# Side-chain swaps in a nanobody against a PIN family toxin

The target is a putative bacterial toxin-antitoxin system toxin component of the PIN family.

Target sequence: MGSVKVRSVVIDTNVLVSALLFGGVPGKLIPLWKGRMIRPKASKEIIDEYLRVLAYPKLQLSEEEINFLLYYEILPYFEIVRIKEGPTLVVKDPSDDKFIRCAQAAGARIIISGDQHLLKLSPYLKIQILSPSDFLAQQERA

Starting nanobody: QVQLQESGGGLVQAGGSLRLSCAASGSTINDGLTGWYRQAPGKQREFVAISRVVSEFEAGSVKGRFTISRDNAKNTVYLQMNSLEPEDTAVYYCNVIEDWQIYWGQGTQVTVSA

Predicted structure:
Amino acid sequence: MGSVKVRSVVIDTNVLVSALLFGGVPGKLIPLWKGRMIRPKASKEIIDEYLRVLAYPKLQLSEEEINFLLYYEILPYFEIVRIKEGPTLVVKDPSDDKFIRCAQAAGARIIISGDQHLLKLSPYLKIQILSPSDFLAQQERA
Amino acid sequence: QVQLQESGGGLVQAGGSLRLSCAASGSTINDGLTGWYRQAPGKQREFVAISRVVSEFEAGSVKGRFTISRDNAKNTVYLQMNSLEPEDTAVYYCNVIEDWQIYWGQGTQVTVSA
């Protein structure tokens, strides 16, 4: 039996935080990356956003808890890539450019997102942009 | 709507053990982040332990003495407390985070006598 191809993915911030904190459908991604069945990719800019959102006061996470999530749940499984600056890609929400740039830099063909501005761009060149549920349905059939 | 009910608190002598339970209803705890916190009189609520699926982390002040665990089939989170000290006296709360909101239980009193 041949090896199963492991897909590289970029995970948007709300999906990442929902997976870690709330579970549910996004939470099903965590066994996949911990089991090395997908390869999450991030840039420094993406990691910085993850931390900023985890630090929102309404979530009431202590610094100790945020460090646990970063060093035990994220960094051991995520590959950090460098991105290059360029022209605005997502006109209606330029802050989302980082996910597309990261996918391009990492050679990842999938962005997992619930953001309608990103989802409407799919496909972006060779990159599919999928909701967590659509990605998981694809992953189960493969 | 999520509801949490802690149980298992009580009075125990120093060096003793207790096991706290946190039963959830109105939602499943799934693979989300859940935790135990405590609040002694006159102090702020402080972190004790958190669990994320097979990943557990206990605060340094209780590491080696307290262990968090979960039983997803029973929708319940546990805190095993060993080698209890009078300084562990507090109301213990569990929480879950769902849909960008944090939900707390009513708390269970743990009192450790010298």

Every structure and binding effect described here is computed, not measured.

Step 1. Under F57→Y + Q101→E, binding is predicted to be better. In the binder's CDR2, F57 lies against target E64 and F68. Tyrosine keeps those contacts, and its hydroxyl adds a hydrogen bond to E64. Binder position 101, in CDR3, has no lasting contact before or after. The new bond is the likelier cause, although the swaps are not tested apart. Both carry forward into the incumbent, the best design so far.

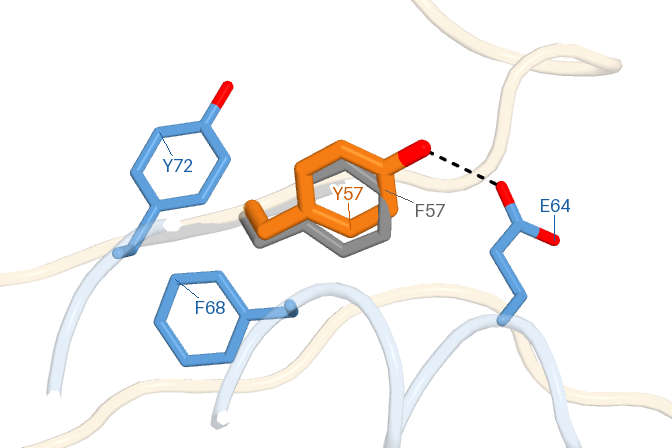
F57→Y beside target E64, F68 and Y72, with the old side chain gray, the new one orange and target residues blue. These views use one predicted model apiece and draw its polar contacts as dashes; the text follows the consensus of the predictions, so the two can differ.

Step 2. The computed annotation for E58→R is affinity-reducing. Neither side chain engages the target from this CDR2 position, so the charge reversal may act indirectly. Binder W104 gains a hydrogen bond to target Q60, but binder R45 and G60 lose theirs to target Q60 and E64, and binder D31 leaves target G23. The incumbent keeps E58.

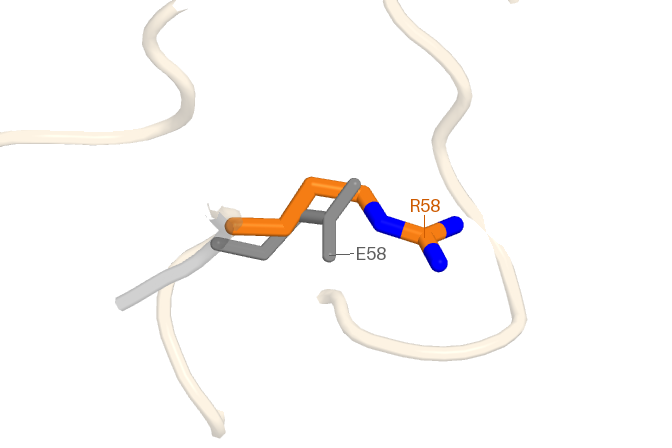
E58→R, with no target residue near enough to draw.

Step 3. With I102→K installed, the nanobody is expected to be a superior binder. The CDR3 isoleucine simply rests on target Q60. Lysine lies along target L59 and Q60, hydrogen-bonds to the Q60 backbone, pairs backbone to backbone with K58 and forms a salt bridge with E65. A long chain with a charged tip seems to suit this mix of greasy and polar groups. Binder Y37 also gains bonds to the target backbone at Q60 and S62. The swap is kept.

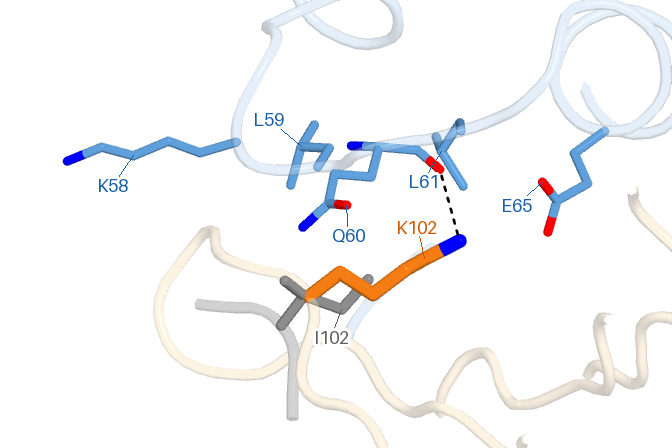
I102→K with target K58, L59, Q60, L61 and E65.

Step 4. The modeled complex suggests that T34→M leaves binding about where the incumbent has it. Neither residue holds a target contact from this CDR1 position, which fits the result, although binder W100 slips off target L59. T34 stays.

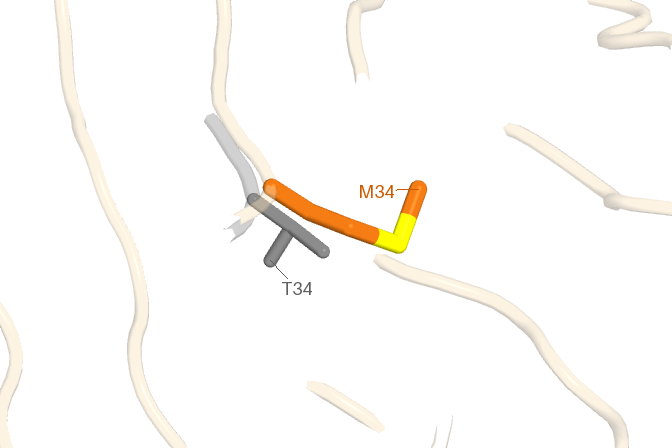
T34→M, with no target residue within drawing range.

Step 5. Variant L33→A + E56→T is annotated as enhancing predicted affinity. In CDR1, alanine preserves leucine's contact and backbone hydrogen bond with target L21, so the larger side chain appears dispensable. CDR2 position 56 only grazes target F68 either way. Elsewhere, binder E101 gains a salt bridge with target K58, which may contribute, but neither swap can be credited alone. Both join the incumbent.

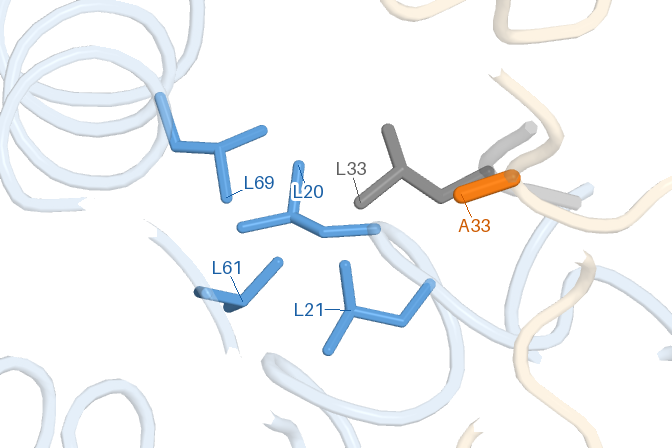
L33→A with target L20, L21, L61 and L69.

Step 6. Under I29→L + N30→G, modeled binding improves. These CDR1 positions make no sustained target contact in either form. Binder R52 shifts its packing from target L20 to L69, while binder I50 draws back from target E65 and F68. Glycine might let the loop settle differently, but the contacts do not explain the gain. The pair carries forward.

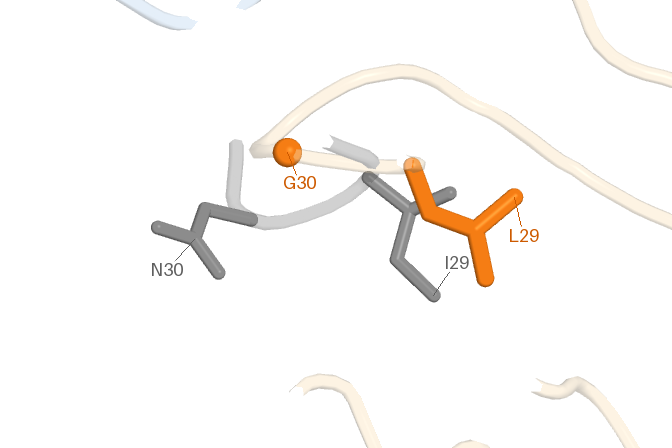
I29→L + N30→G, with no target residue close enough to show.

Step 7. The prediction for E58→Y + I97→V is a large loss of affinity. In the incumbent, CDR3 residue I97 sits against the hydrophobic F22 and L61 of the target, while binder E58 has no stable partner there. The variant cannot be placed reliably on the target, so there are no new contacts to show which swap is responsible. The incumbent stands.

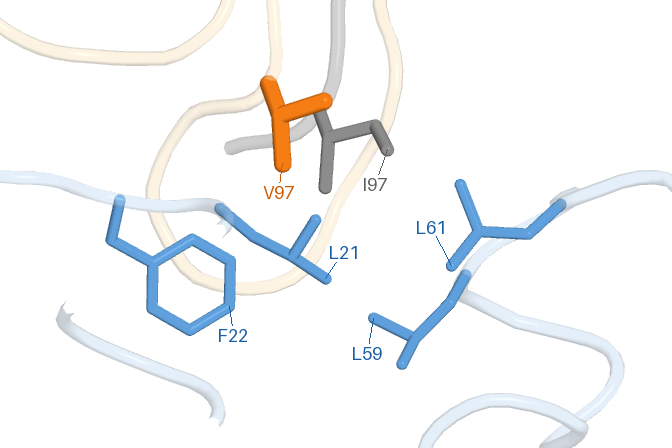
I97→V with target L21, F22, L59 and L61.

Step 8. With R52→S + Y57→I installed, the nanobody is predicted to be a far inferior binder. In CDR2, R52 hydrogen-bonds to the backbone of target L20, touches L69 and forms a salt bridge with E73, despite the nearby positive charge of K34. Serine manages only a hydrogen bond to E73. At binder position 57, isoleucine keeps target F68 but loses E64 altogether. Thinning both sets of contacts probably explains the drop, and neither swap is kept.

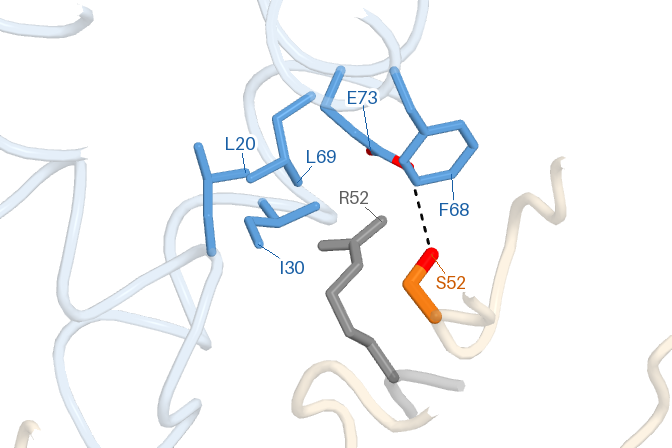
R52→S with target L20, I30, F68, L69 and E73.

Step 9. The modeled complex suggests that I50→Y greatly loosens binding relative to the incumbent. This CDR2 isoleucine only brushes target E65, whereas tyrosine meets F68 and hydrogen-bonds to the L20 backbone. Meanwhile binder R52 gives up its packing on target L69 and E73 and moves toward A19 and L20. The bulky ring may displace its neighbor, so that a residue gains contacts while the design suffers. I50 stays.

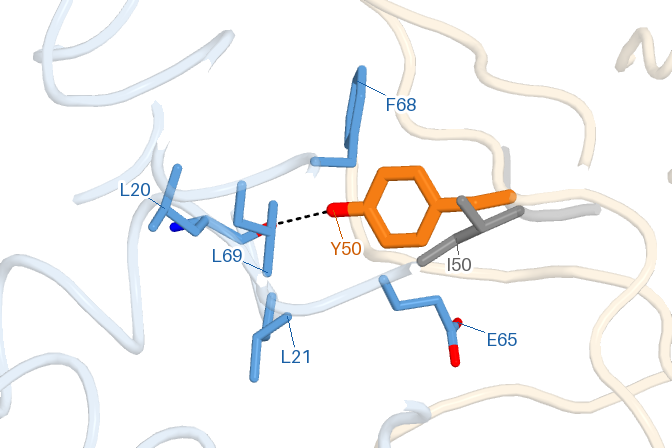
I50→Y with target L20, L21, E65, F68 and L69.

Step 10. Variant D31→N + E101→S is predicted to be roughly affinity-preserving. In CDR1, asparagine retains aspartate's contact with target G23 and its bond to the G24 backbone, and also reaches G27. In CDR3, serine nearly lets go of target K58. Binder I50 gains target F68, while binder K102 loses its backbone pairing with K58. Gains and losses may cancel, and the incumbent is unchanged.

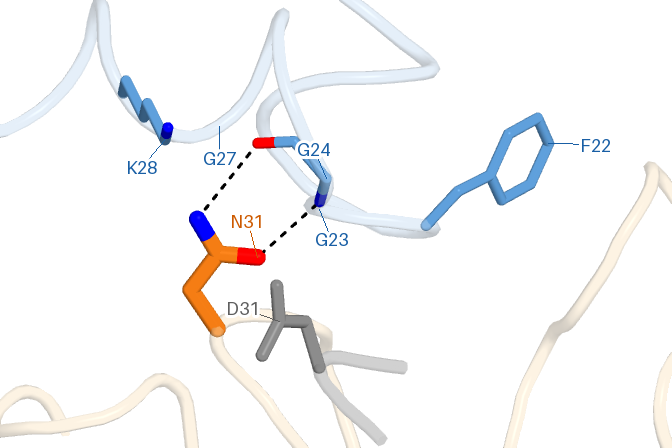
D31→N with target F22, G23, G24, G27 and K28.

Step 11. Under D31→S + Y57→L, computed binding is worse. The shorter serine only skims target G23 and loses the hydrogen bond to the G24 backbone. Leucine still lies against target E64 and F68 but has no hydroxyl to bond with E64. Either missing bond could matter, as could those lost by binder K102 and W104. Both swaps are dropped.

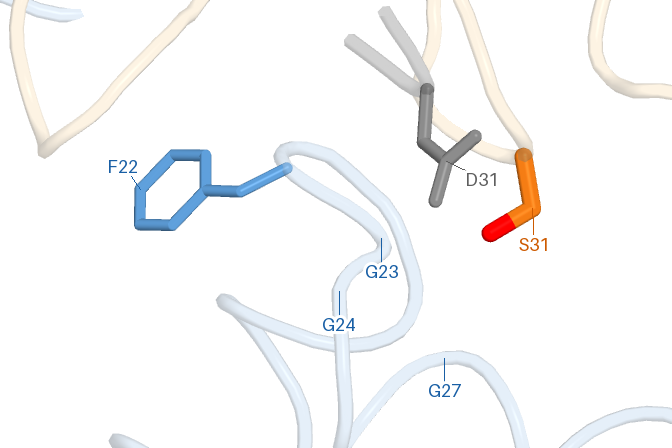
D31→S with target F22, G23, G24 and G27.

Step 12. The computed annotation for I97→V is about affinity-neutral. The smaller valine stays on the target's hydrophobic patch, keeping F22 and trading L61 for L21. Step 7 starts from this same incumbent, so its large loss now points to E58→Y, alone or in combination with the valine. The incumbent keeps I97.

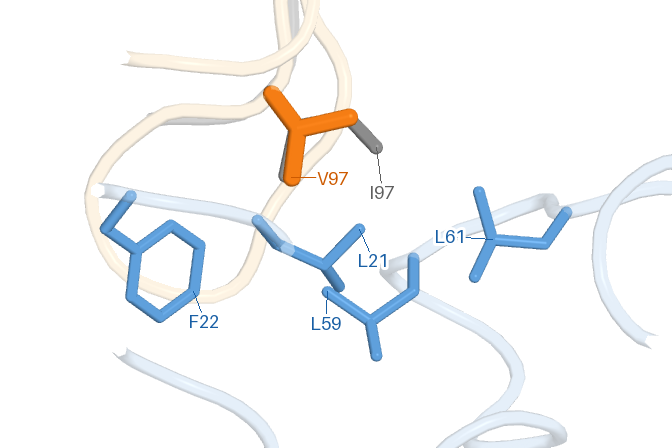
I97→V facing target L21, F22, L59 and L61.

Step 13. With S55→Y + K102→V installed, the nanobody is expected to bind far more weakly. In the incumbent, S55 of CDR2 hydrogen-bonds to target E73, and K102 engages target K58 through Q60 as well as E65. Tyrosine may be too large for the first site, and the valine side chain can form no polar bonds at the second. Both ideas remain conjecture, since the variant yields no trustworthy model of the complex. It is set aside.

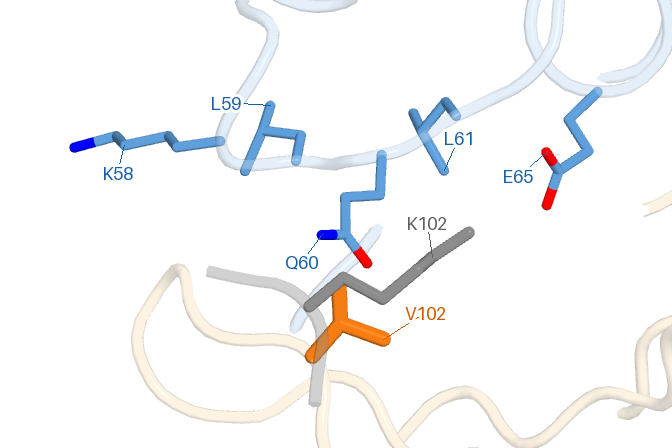
K102→V with target K58, L59, Q60, L61 and E65.

Step 14. The modeled complex suggests that R52→L + W100→I makes little difference to binding. Leucine forfeits the salt bridge with target E73, but it lies against F68, L69 and E73 and removes the like charge near K34. In CDR3, W100 spans target N14, V17, F22, V53 and L59, whereas isoleucine reaches only F22. New packing by binder I50 on target E65 and F68, and by binder V54 on target K34, may compensate. One swap could also mask the other. Neither is adopted.

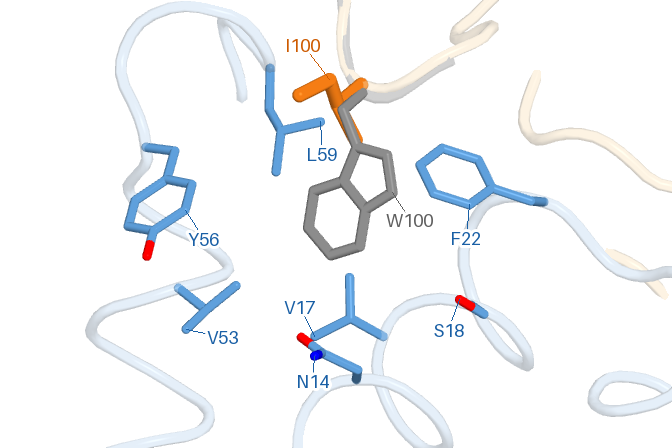
W100→I with target N14, V17, S18, F22, V53, Y56 and L59.

Step 15. Variant V53→G + I97→W is annotated as raising predicted affinity. Where isoleucine touches target F22 and L61, tryptophan also covers L21 and L59 and hydrogen-bonds to the L59 backbone. Binder position 53, in CDR2, has no persistent contact either way. Binder A33 gains a backbone bond with target L20, although binder R52 and K102 lose bonds to the target backbone. Fuller coverage of the hydrophobic patch is the plausible cause, but the glycine may contribute. Both swaps are kept.

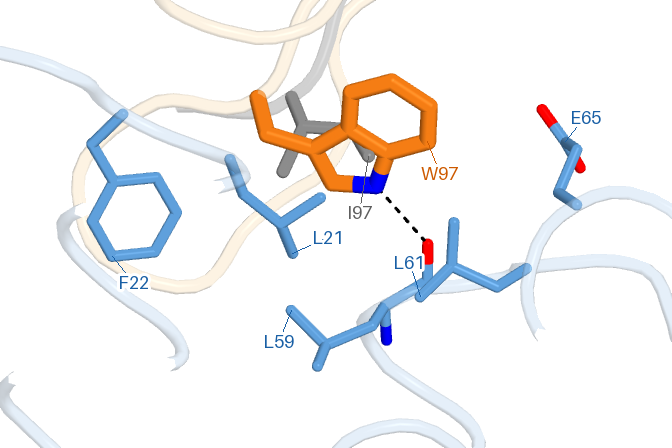
I97→W with target L21, F22, L59, L61 and E65.

Step 16. Under W100→K + K102→D, predicted binding is far worse. Lysine brings a charge to the largely hydrophobic site around target V17, F22, V53 and L59. Aspartate replaces the long chain lying on target L59 and Q60 with a short acid that target E65 could repel. These explanations rest on the incumbent's contacts, because the variant has no dependable placement. The incumbent stands.

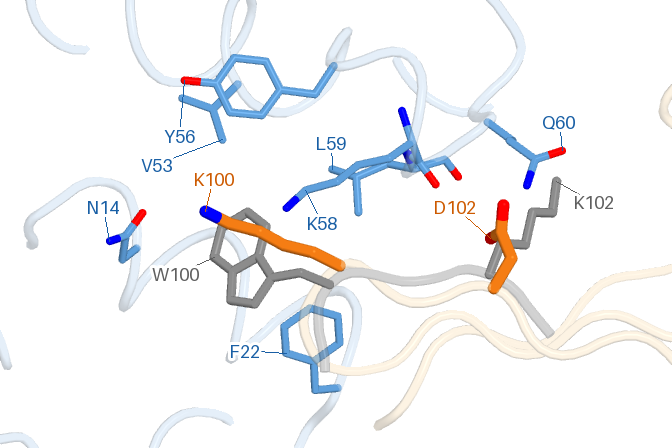
W100→K + K102→D laid onto the earlier design's pose, with target N14, F22, V53, Y56, K58, L59 and Q60.

The best design overall comes from step 15 and carries I29→L + N30→G + L33→A + V53→G + E56→T + F57→Y + I97→W + Q101→E + I102→K. It is predicted to bind far better than the starting nanobody, and its interface is modeled with confidence.

Final sequence: QVQLQESGGGLVQAGGSLRLSCAASGSTLGDGATGWYRQAPGKQREFVAISRGVSTYEAGSVKGRFTISRDNAKNTVYLQMNSLEPEDTAVYYCNVWEDWEKYWGQGTQVTVSA

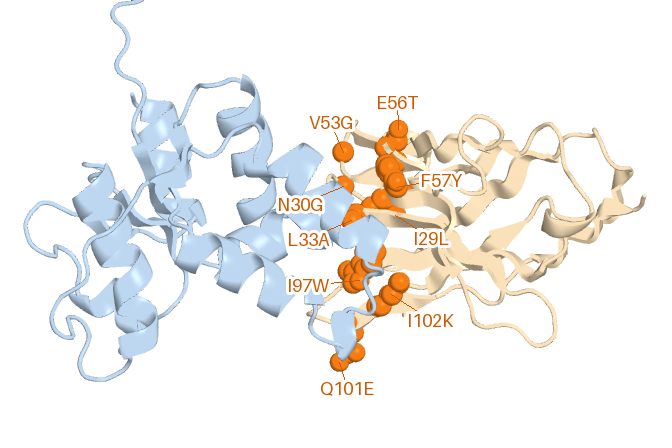
The whole final complex, with the target pale blue, the binder pale orange and side chains that differ from the start as orange spheres.

The predictions favor a CDR3 that covers the target's hydrophobic surface around L21, F22, L59 and L61. Tryptophan suits binder position 97, and W100 extends the coverage, although isoleucine there is tolerated alongside R52→L. Position 102 favors a long side chain that can donate a hydrogen bond. Lysine there is the only improvement isolated by a single swap, and it keeps its bond to the target Q60 backbone in the final model, though not its salt bridge with E65.

In CDR2, the predictions favor tyrosine at 57 for target E64 and F68, the small polar S55 for target K34 and E73, and enough length at 52 to lie against E73. Framework Y37 and F47 meet target E65, while position 33 bonds through its backbone to target L20 and L21 and needs only alanine. The predictions disfavor tyrosine at binder position 50, replacing binder E58, trimming 52 and 57 together, and combinations that remove K102 or the Y57 hydroxyl.